Q: A tryptophan, the bulkiest of side chains, sits on a helix at this site on the xRRM domain of the mouse Lupus La protein homolog.

The target's sequence is: EGKMGCLLKFSGDLDDQTCREDLHFLFSNHGEIKWVDFARGAKEGIILFKEKAKEALEKARNANNGNLLLRNKKVTWKVLEGHAEKEALKKITDDQQESLNKWKSKGGHAGGRFKGSHVFT

The starting design, a 67-residue minibinder, is: SIEERVYEFFALRFGDYDEEEVKAFIEYVKNRLRNPNYELPPEIRGYSRERFLLRFRLFLRFLREQQ

This is the structural model for those sequences.
Amino acid sequence: EGKMGCLLKFSGDLDDQTCREDLHFLFSNHGEIKWVDFARGAKEGIILFKEKAKEALEKARNANNGNLLLRNKKVTWKVLEGHAEKEALKKITDDQQESLNKWKSKGGHAGGRFKGSHVFT
Amino acid sequence: SIEERVYEFFALRFGDYDEEEVKAFIEYVKNRLRNPNYELPPEIRGYSRERFLLRFRLFLRFLREQQ
Repeated sequence: EGKMGCLLKFSGDLDDQTCREDLHFLFSNHGEIKWVDFARGAKEGIILFKEKAKEALEKARNANNGNLLLRNKKVTWKVLEGHAEKEALKKITDDQQESLNKWKSKGGHAGGRFKGSHVFT
Repeated sequence: SIEERVYEFFALRFGDYDEEEVKAFIEYVKNRLRNPNYELPPEIRGYSRERFLLRFRLFLRFLREQQ
């Protein structure tokens, strides 16, 4: 469901301070990112683009003379397809829903109403 | 509200966020809406400044998508 060819896997000996926003910054003028599946400290992740990942990658490489670095580290970039693409999309959809559920379960407001009273309700 | 939209933006685009960072962004957004010429404090420079400005652009795009 949705557009195929919109997932870009990245991997390498990534800088420990790498975070999801680094990917948004890197591709900011080359393609709109809808989600980054990446945890700080990991050595790989997956980017979900709004449009075709190949186009975003090509634009980013051209703007960087073919040498697209993530926090000054070399990265292997691969556009996902087939079964790997479908599995990654499912995971990302589930993760986005989980993240939204976490935000809503925290009340979605300033948290003052939990202070000094019963924990629930 | 602006606060609710910003938190939803971070949840759906980033998944994991620092509460203080989100609060700072909320204040930036509110100030920018009140004053189109609002500038980031001069202490925010270079990398951090570029990050805030990008974040604002992404947030506006997110709002258009959610309509």

How does it sit on the target?

A: It has no reliably predicted pose. All structures and binding effects here are computed, not measured. Each mutant is built on and compared with the best design so far, the template.

Q: What does A11L+L58H do?

A: Predicted binding is about the same. The replacements enlarge a small side chain in the binder's first helix and make one in its third more polar, but the placement remains uncertain.

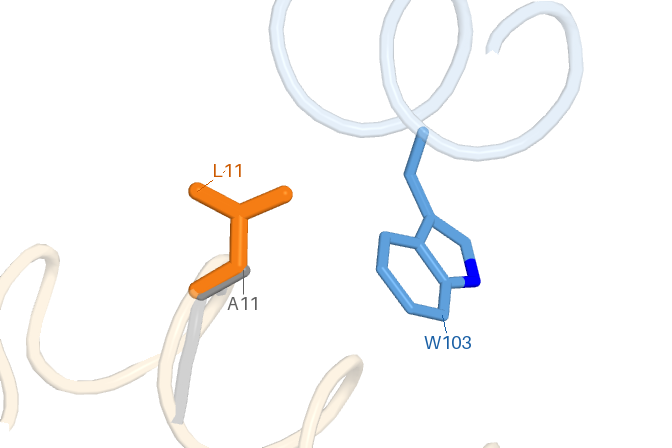
A11L with target W103, showing the old side chain in gray, the new in orange and the target in blue. The close-ups each come from a single predicted structure, whose polar contacts are dashed; some don't hold up in repeat predictions, and the text doesn't count them.

Q: And F14Q, in the first helix?

A: The modelled interaction hardly changes. An aromatic ring gives way to an amide capable of hydrogen bonding, yet neither version has a pose firm enough to identify partners.

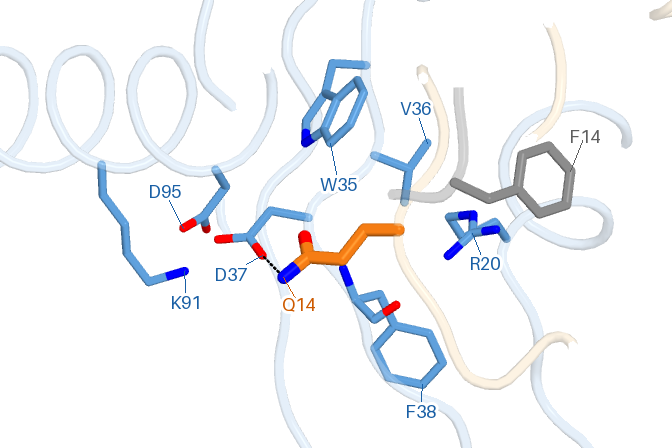
F14Q with target residues including R20, W35 and V36.

Q: What about R51V, in the third helix?

A: There is no clear predicted gain or loss. Trading a long, positive side chain for a short, nonpolar one leaves the docking unresolved.

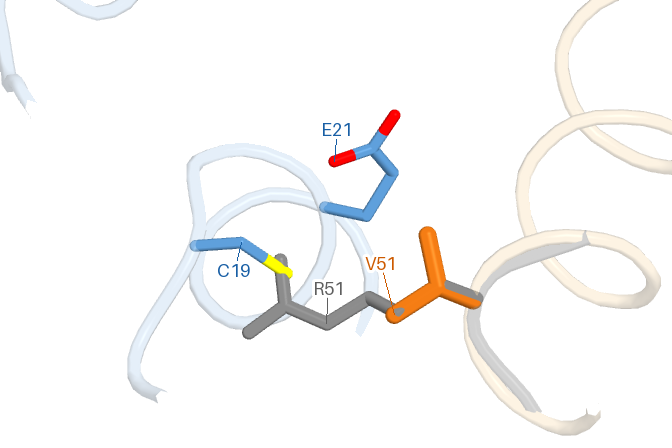
R51V with target C19 and E21.

Q: How does Y7W+F14T fare?

A: It is a poorer predicted binder. One aromatic in the first helix grows and another becomes small and polar. With no trustworthy contacts, neither replacement can be singled out.

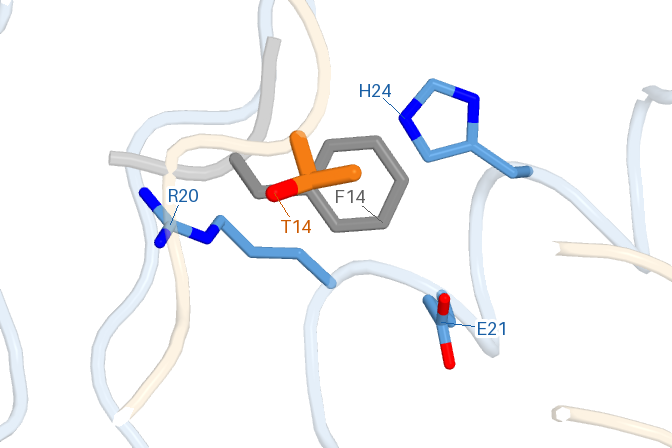
F14T with target R20, E21 and H24.

Q: And E8N+G15V+L54Q?

A: The modelled interaction gets weaker. The binder loses a charge in its first helix, a flexible glycine in the following loop and a hydrophobic side chain in its third helix. No dependable pose shows which matters.

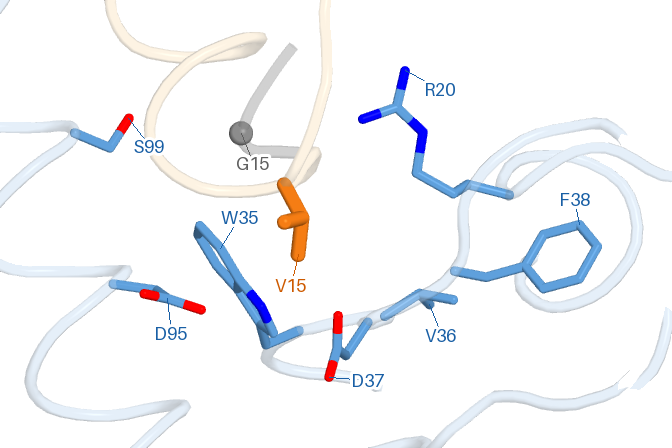
G15V with target residues including R20, W35 and S99.

Q: What comes of E65Q?

A: Expected binding stays level. This removes a negative charge near the end of the third helix while preserving size, and the binder's position is still unsettled.

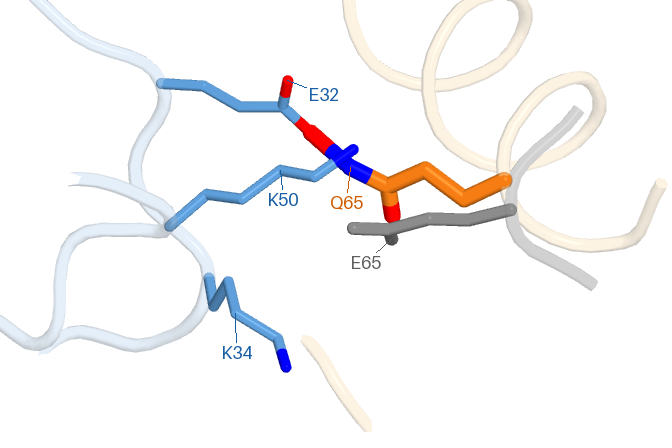
E65Q with target E32, K34 and K50.

Q: What about R13D, a charge reversal in the first helix?

A: It brings a slight predicted gain and becomes the template. A pose emerges, with a backbone hydrogen bond from binder D13 to target R20. Since that bond uses the main chain, the side chain's role is an inference: an acid may be easier than an arginine to accommodate near the positive R20.

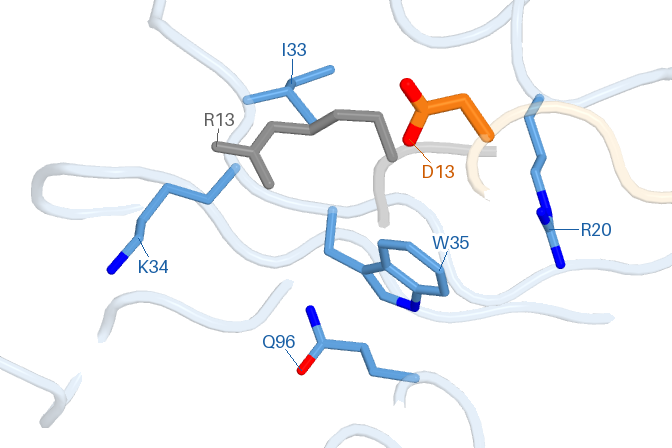
R13D with target residues including R20, K34 and W35.

Q: On that template, what does F14D+R61Y do?

A: This mutant is expected to be a weaker binder. In the template, binder F14 rests against target E21, while binder R61, in the third helix, forms a salt bridge with target E32 and a hydrogen bond to the backbone of target I33. The mutant loses its defined pose. Aspartate may repel E21, and tyrosine cannot keep the salt bridge, so either could be responsible.

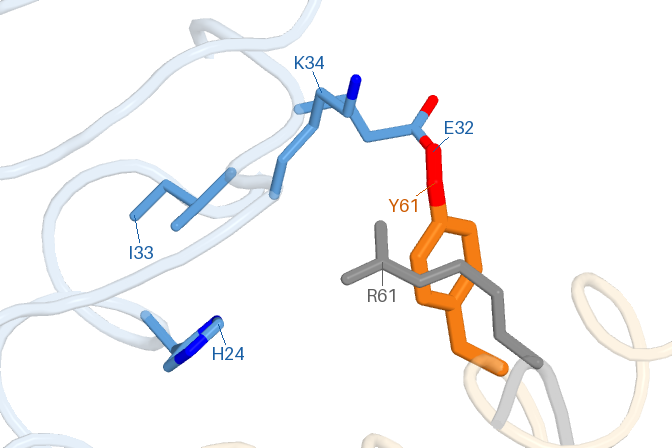
R61Y with target H24, E32, I33 and K34.

Q: And F14Q alone, now that the binder carries D13?

A: The result is a predicted loss. Binder F14 no longer lies against target E21, and the placement becomes uncertain. That suggests the ring helps hold this template's pose and glutamine alone cannot stand in for it.

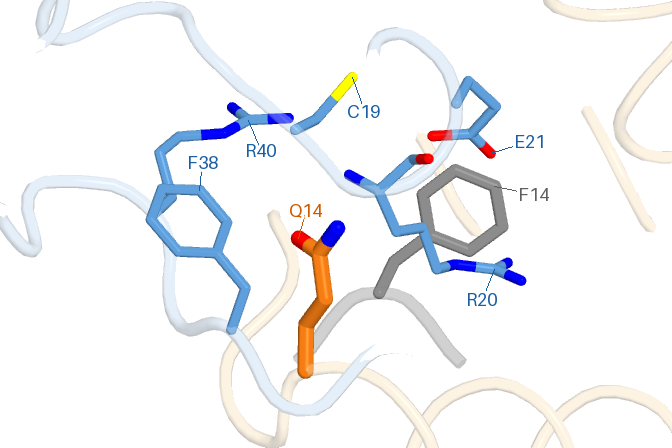
F14Q with target residues including R20, E21 and F38.

Q: How about E8R+F14Q?

A: It is a poorer predicted binder, with no reliable pose. Besides removing the ring, it reverses the charge of binder E8, which leans on the target's helical tryptophan, W103. F14Q alone already does harm here, so all that follows for E8R is that it offers no rescue.

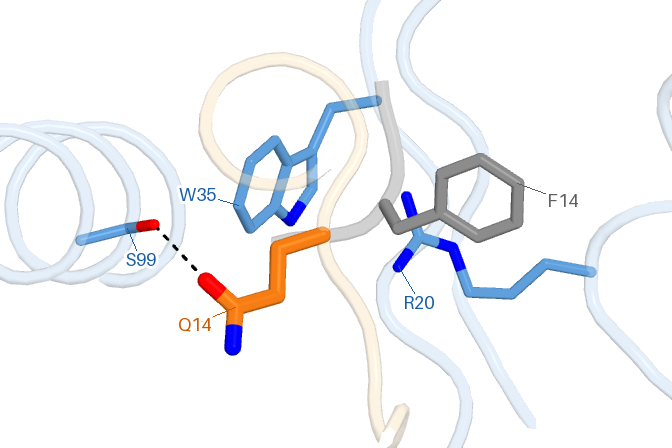
F14Q with target R20, W35 and S99.

Q: What happens with E8R+D16P+Y17S?

A: The modelled interaction is about as strong as before, so the template stays. The pose does shift. Binder position 8 gives up target W103 and only grazes L100. In the binder's loop, D16 merely brushes target R40, whereas P16 lies against W35 and makes a backbone hydrogen bond to R20. Binder position 17 switches its hydrogen bond from target K106 to R20.

Elsewhere, binder A11 moves from target W103 to S99 and L100, and the backbone of binder L12 bonds to target Q96, but binder Y47 and E50 leave target F25. The new and lost contacts may roughly cancel.

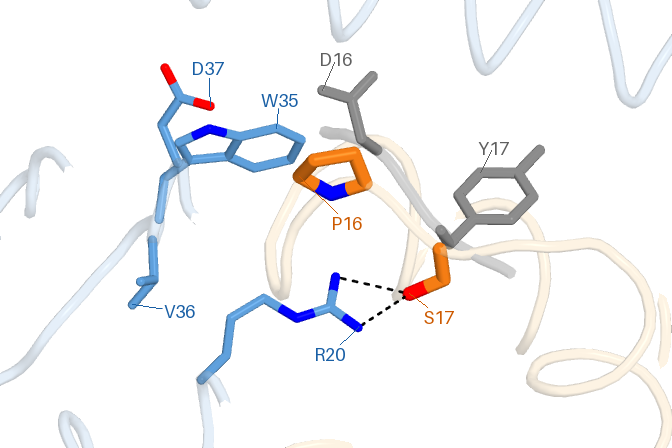
D16P+Y17S with target R20, W35, V36 and D37.

Q: And D16W+E50F+R55N?

A: The modelled interaction gets weaker, and no clear pose survives. In the template's third helix, E50 sits against target F25 and R55 forms a salt bridge with target E21. Asparagine is shorter than arginine and uncharged, so losing that bridge is a plausible cause, though the two new aromatics could also fit badly.

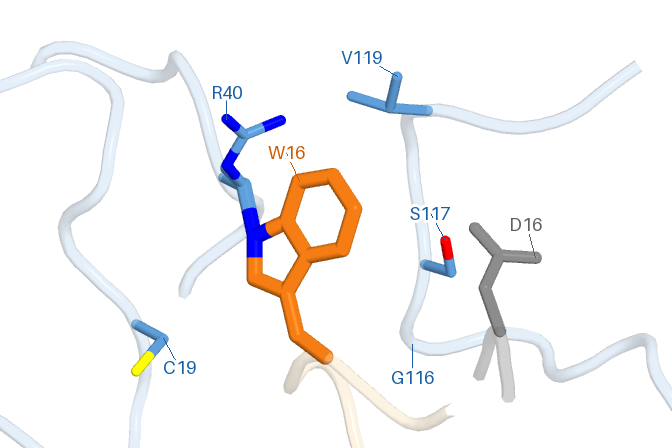
D16W with target residues including C19 and R40.

Q: What does E8F+R61K give?

A: It gives a predicted loss, and the docking turns uncertain. Phenylalanine might seem a natural partner for target W103, and lysine keeps the positive charge facing target E32. Lysine lacks arginine's broad hydrogen-bonding tip, however, and may be unable to hold both E32 and the I33 backbone. The two effects cannot be separated.

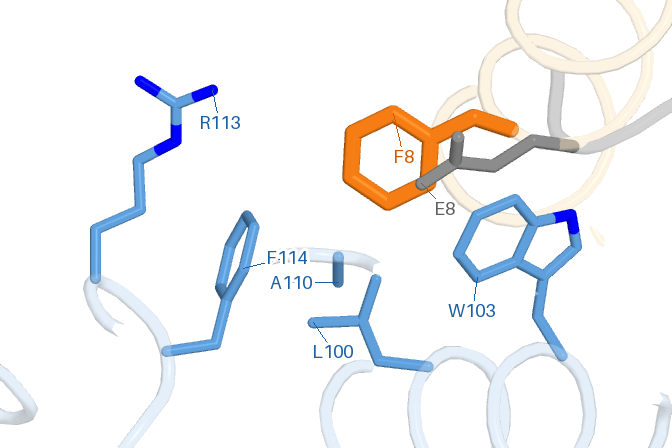
E8F with target residues including L100 and W103.

Q: How does F14Q+D16P fare?

A: It is a slightly better predicted binder and becomes the template. The pose shifts: where binder F14 meets target E21, Q14 lies against R20 and forms a backbone-to-backbone hydrogen bond with V36, on a target strand. Binder P16 exchanges the aspartate's faint contact with target R40 for a backbone hydrogen bond to R20.

Binder E4 reaches target W103 and H109, and binder A11 moves from target W103 to S99. Binder Y47 leaves target F25, and binder R51 loses its salt bridge with target E21. Since F14Q alone is a predicted loss on the same template, proline seems to make the difference, perhaps by stiffening the loop in a shape that suits glutamine.

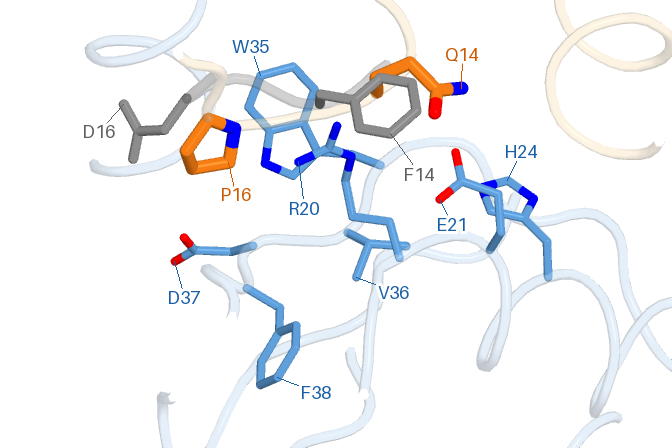
F14Q+D16P with target residues including R20, E21, W35 and V36.

Q: What about Y7L+Y17H+L54H?

A: This mutant is expected to be a far weaker binder, and it has no settled pose. In the template, binder Y7 lies against target W103, binder L54 nestles among target E21, H24 and F25, and binder Y17 only skims target S99. Losing an aromatic partner for the tryptophan and making the leucine site polar could undermine two separate patches, although no replacement is isolated.

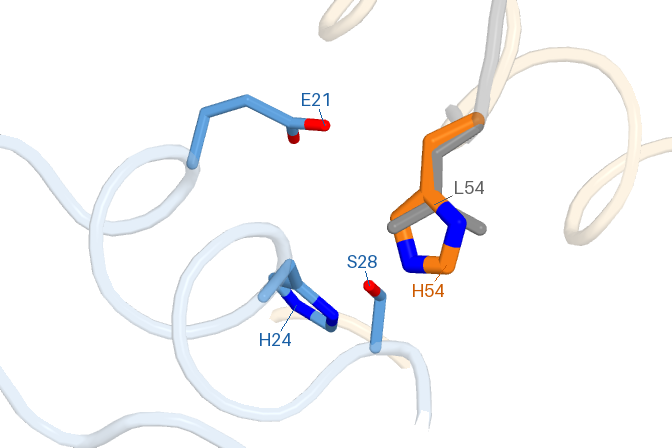
L54H with target E21, H24 and S28.

Q: And Y17A+R49P+R51V?

A: That is a large predicted gain, and all three replacements are kept. Binder R51 contacts target C19 and E21 and forms a salt bridge with D22, but it also sits near the target's positive R40 and R71. Valine keeps the contact with E21, and relief from repulsion may outweigh the lost bridge. R51V makes no clear difference in the starting design, so any benefit would depend on the other replacements.

In the binder's loops, A17 only brushes target R20 and W103, and position 49 has no lasting contact as arginine or proline, so contacts say little about their roles. Elsewhere, binder D13 gains a salt bridge with target K34, binder P16 meets target W35, and binder E19 meets target K106, while binder E4 leaves target H109. The credit belongs to the combination.

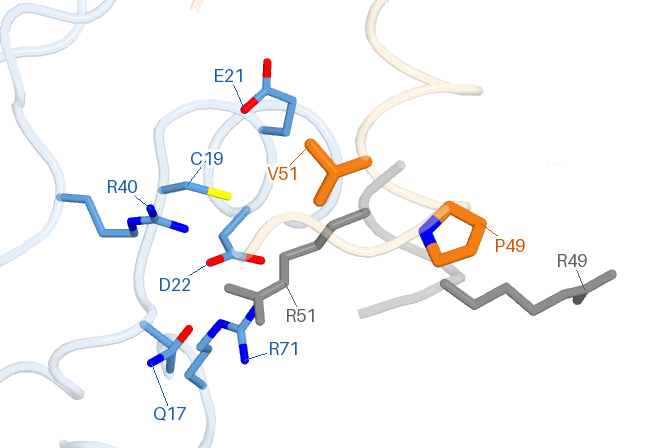
R49P+R51V with target residues including E21, D22, R40 and R71.

Q: Which design is best overall?

A: The one carrying R13D+F14Q+D16P+Y17A+R49P+R51V. It is a far better predicted binder than the start, with a confidently modelled interface.

Its sequence is: SIEERVYEFFALDQGPADEEEVKAFIEYVKNRLRNPNYELPPEIRGYSPEVFLLRFRLFLRFLREQQ

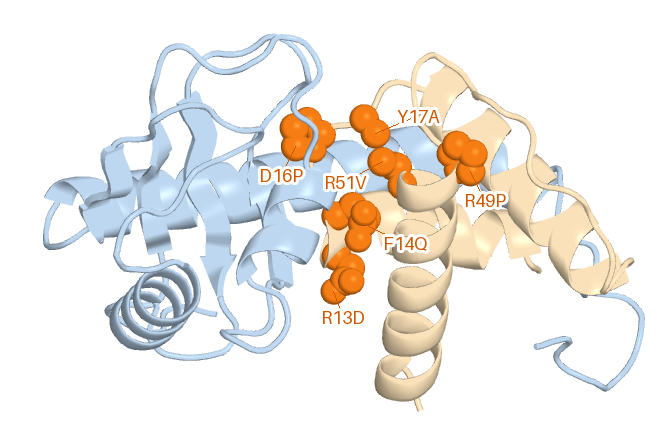
The whole final complex, with the target pale blue, the binder pale orange and side chains that differ from the start as orange spheres.

Q: What does this target want from a binder?

A: Along the target helix bearing W103, the predictions favor aromatic and nonpolar packing. Binder Y7 and V22 cover the tryptophan, binder A11 and L12 meet target L100, and the acidic binder E19 pairs with target K106.

Around target R20 and the strand from K34 to V36, they favor acids and backbone hydrogen bonds. Binder D13 pairs with target K34 and binder E21 with target R20. Binder Q14 and P16, taken together, bring the main chain to target V36 and R20 and a proline ring to W35. In a later binder loop, the backbones of R45 and G46 bond to target R40.

On the binder's third helix, they favor nonpolar V51, L54 and L58 over the target's E21 and H24 patch, flanked by salt bridges from binder R55, R61 and E65 to target E21, E32 and K34, respectively.

The predictions discourage a polar residue at binder position 14 without the loop proline. More tentatively, they argue against positive charge at binder positions 13 and 51, and against giving up binder Y7, L54, R55 or R61, each of which is replaced only in combination with other changes.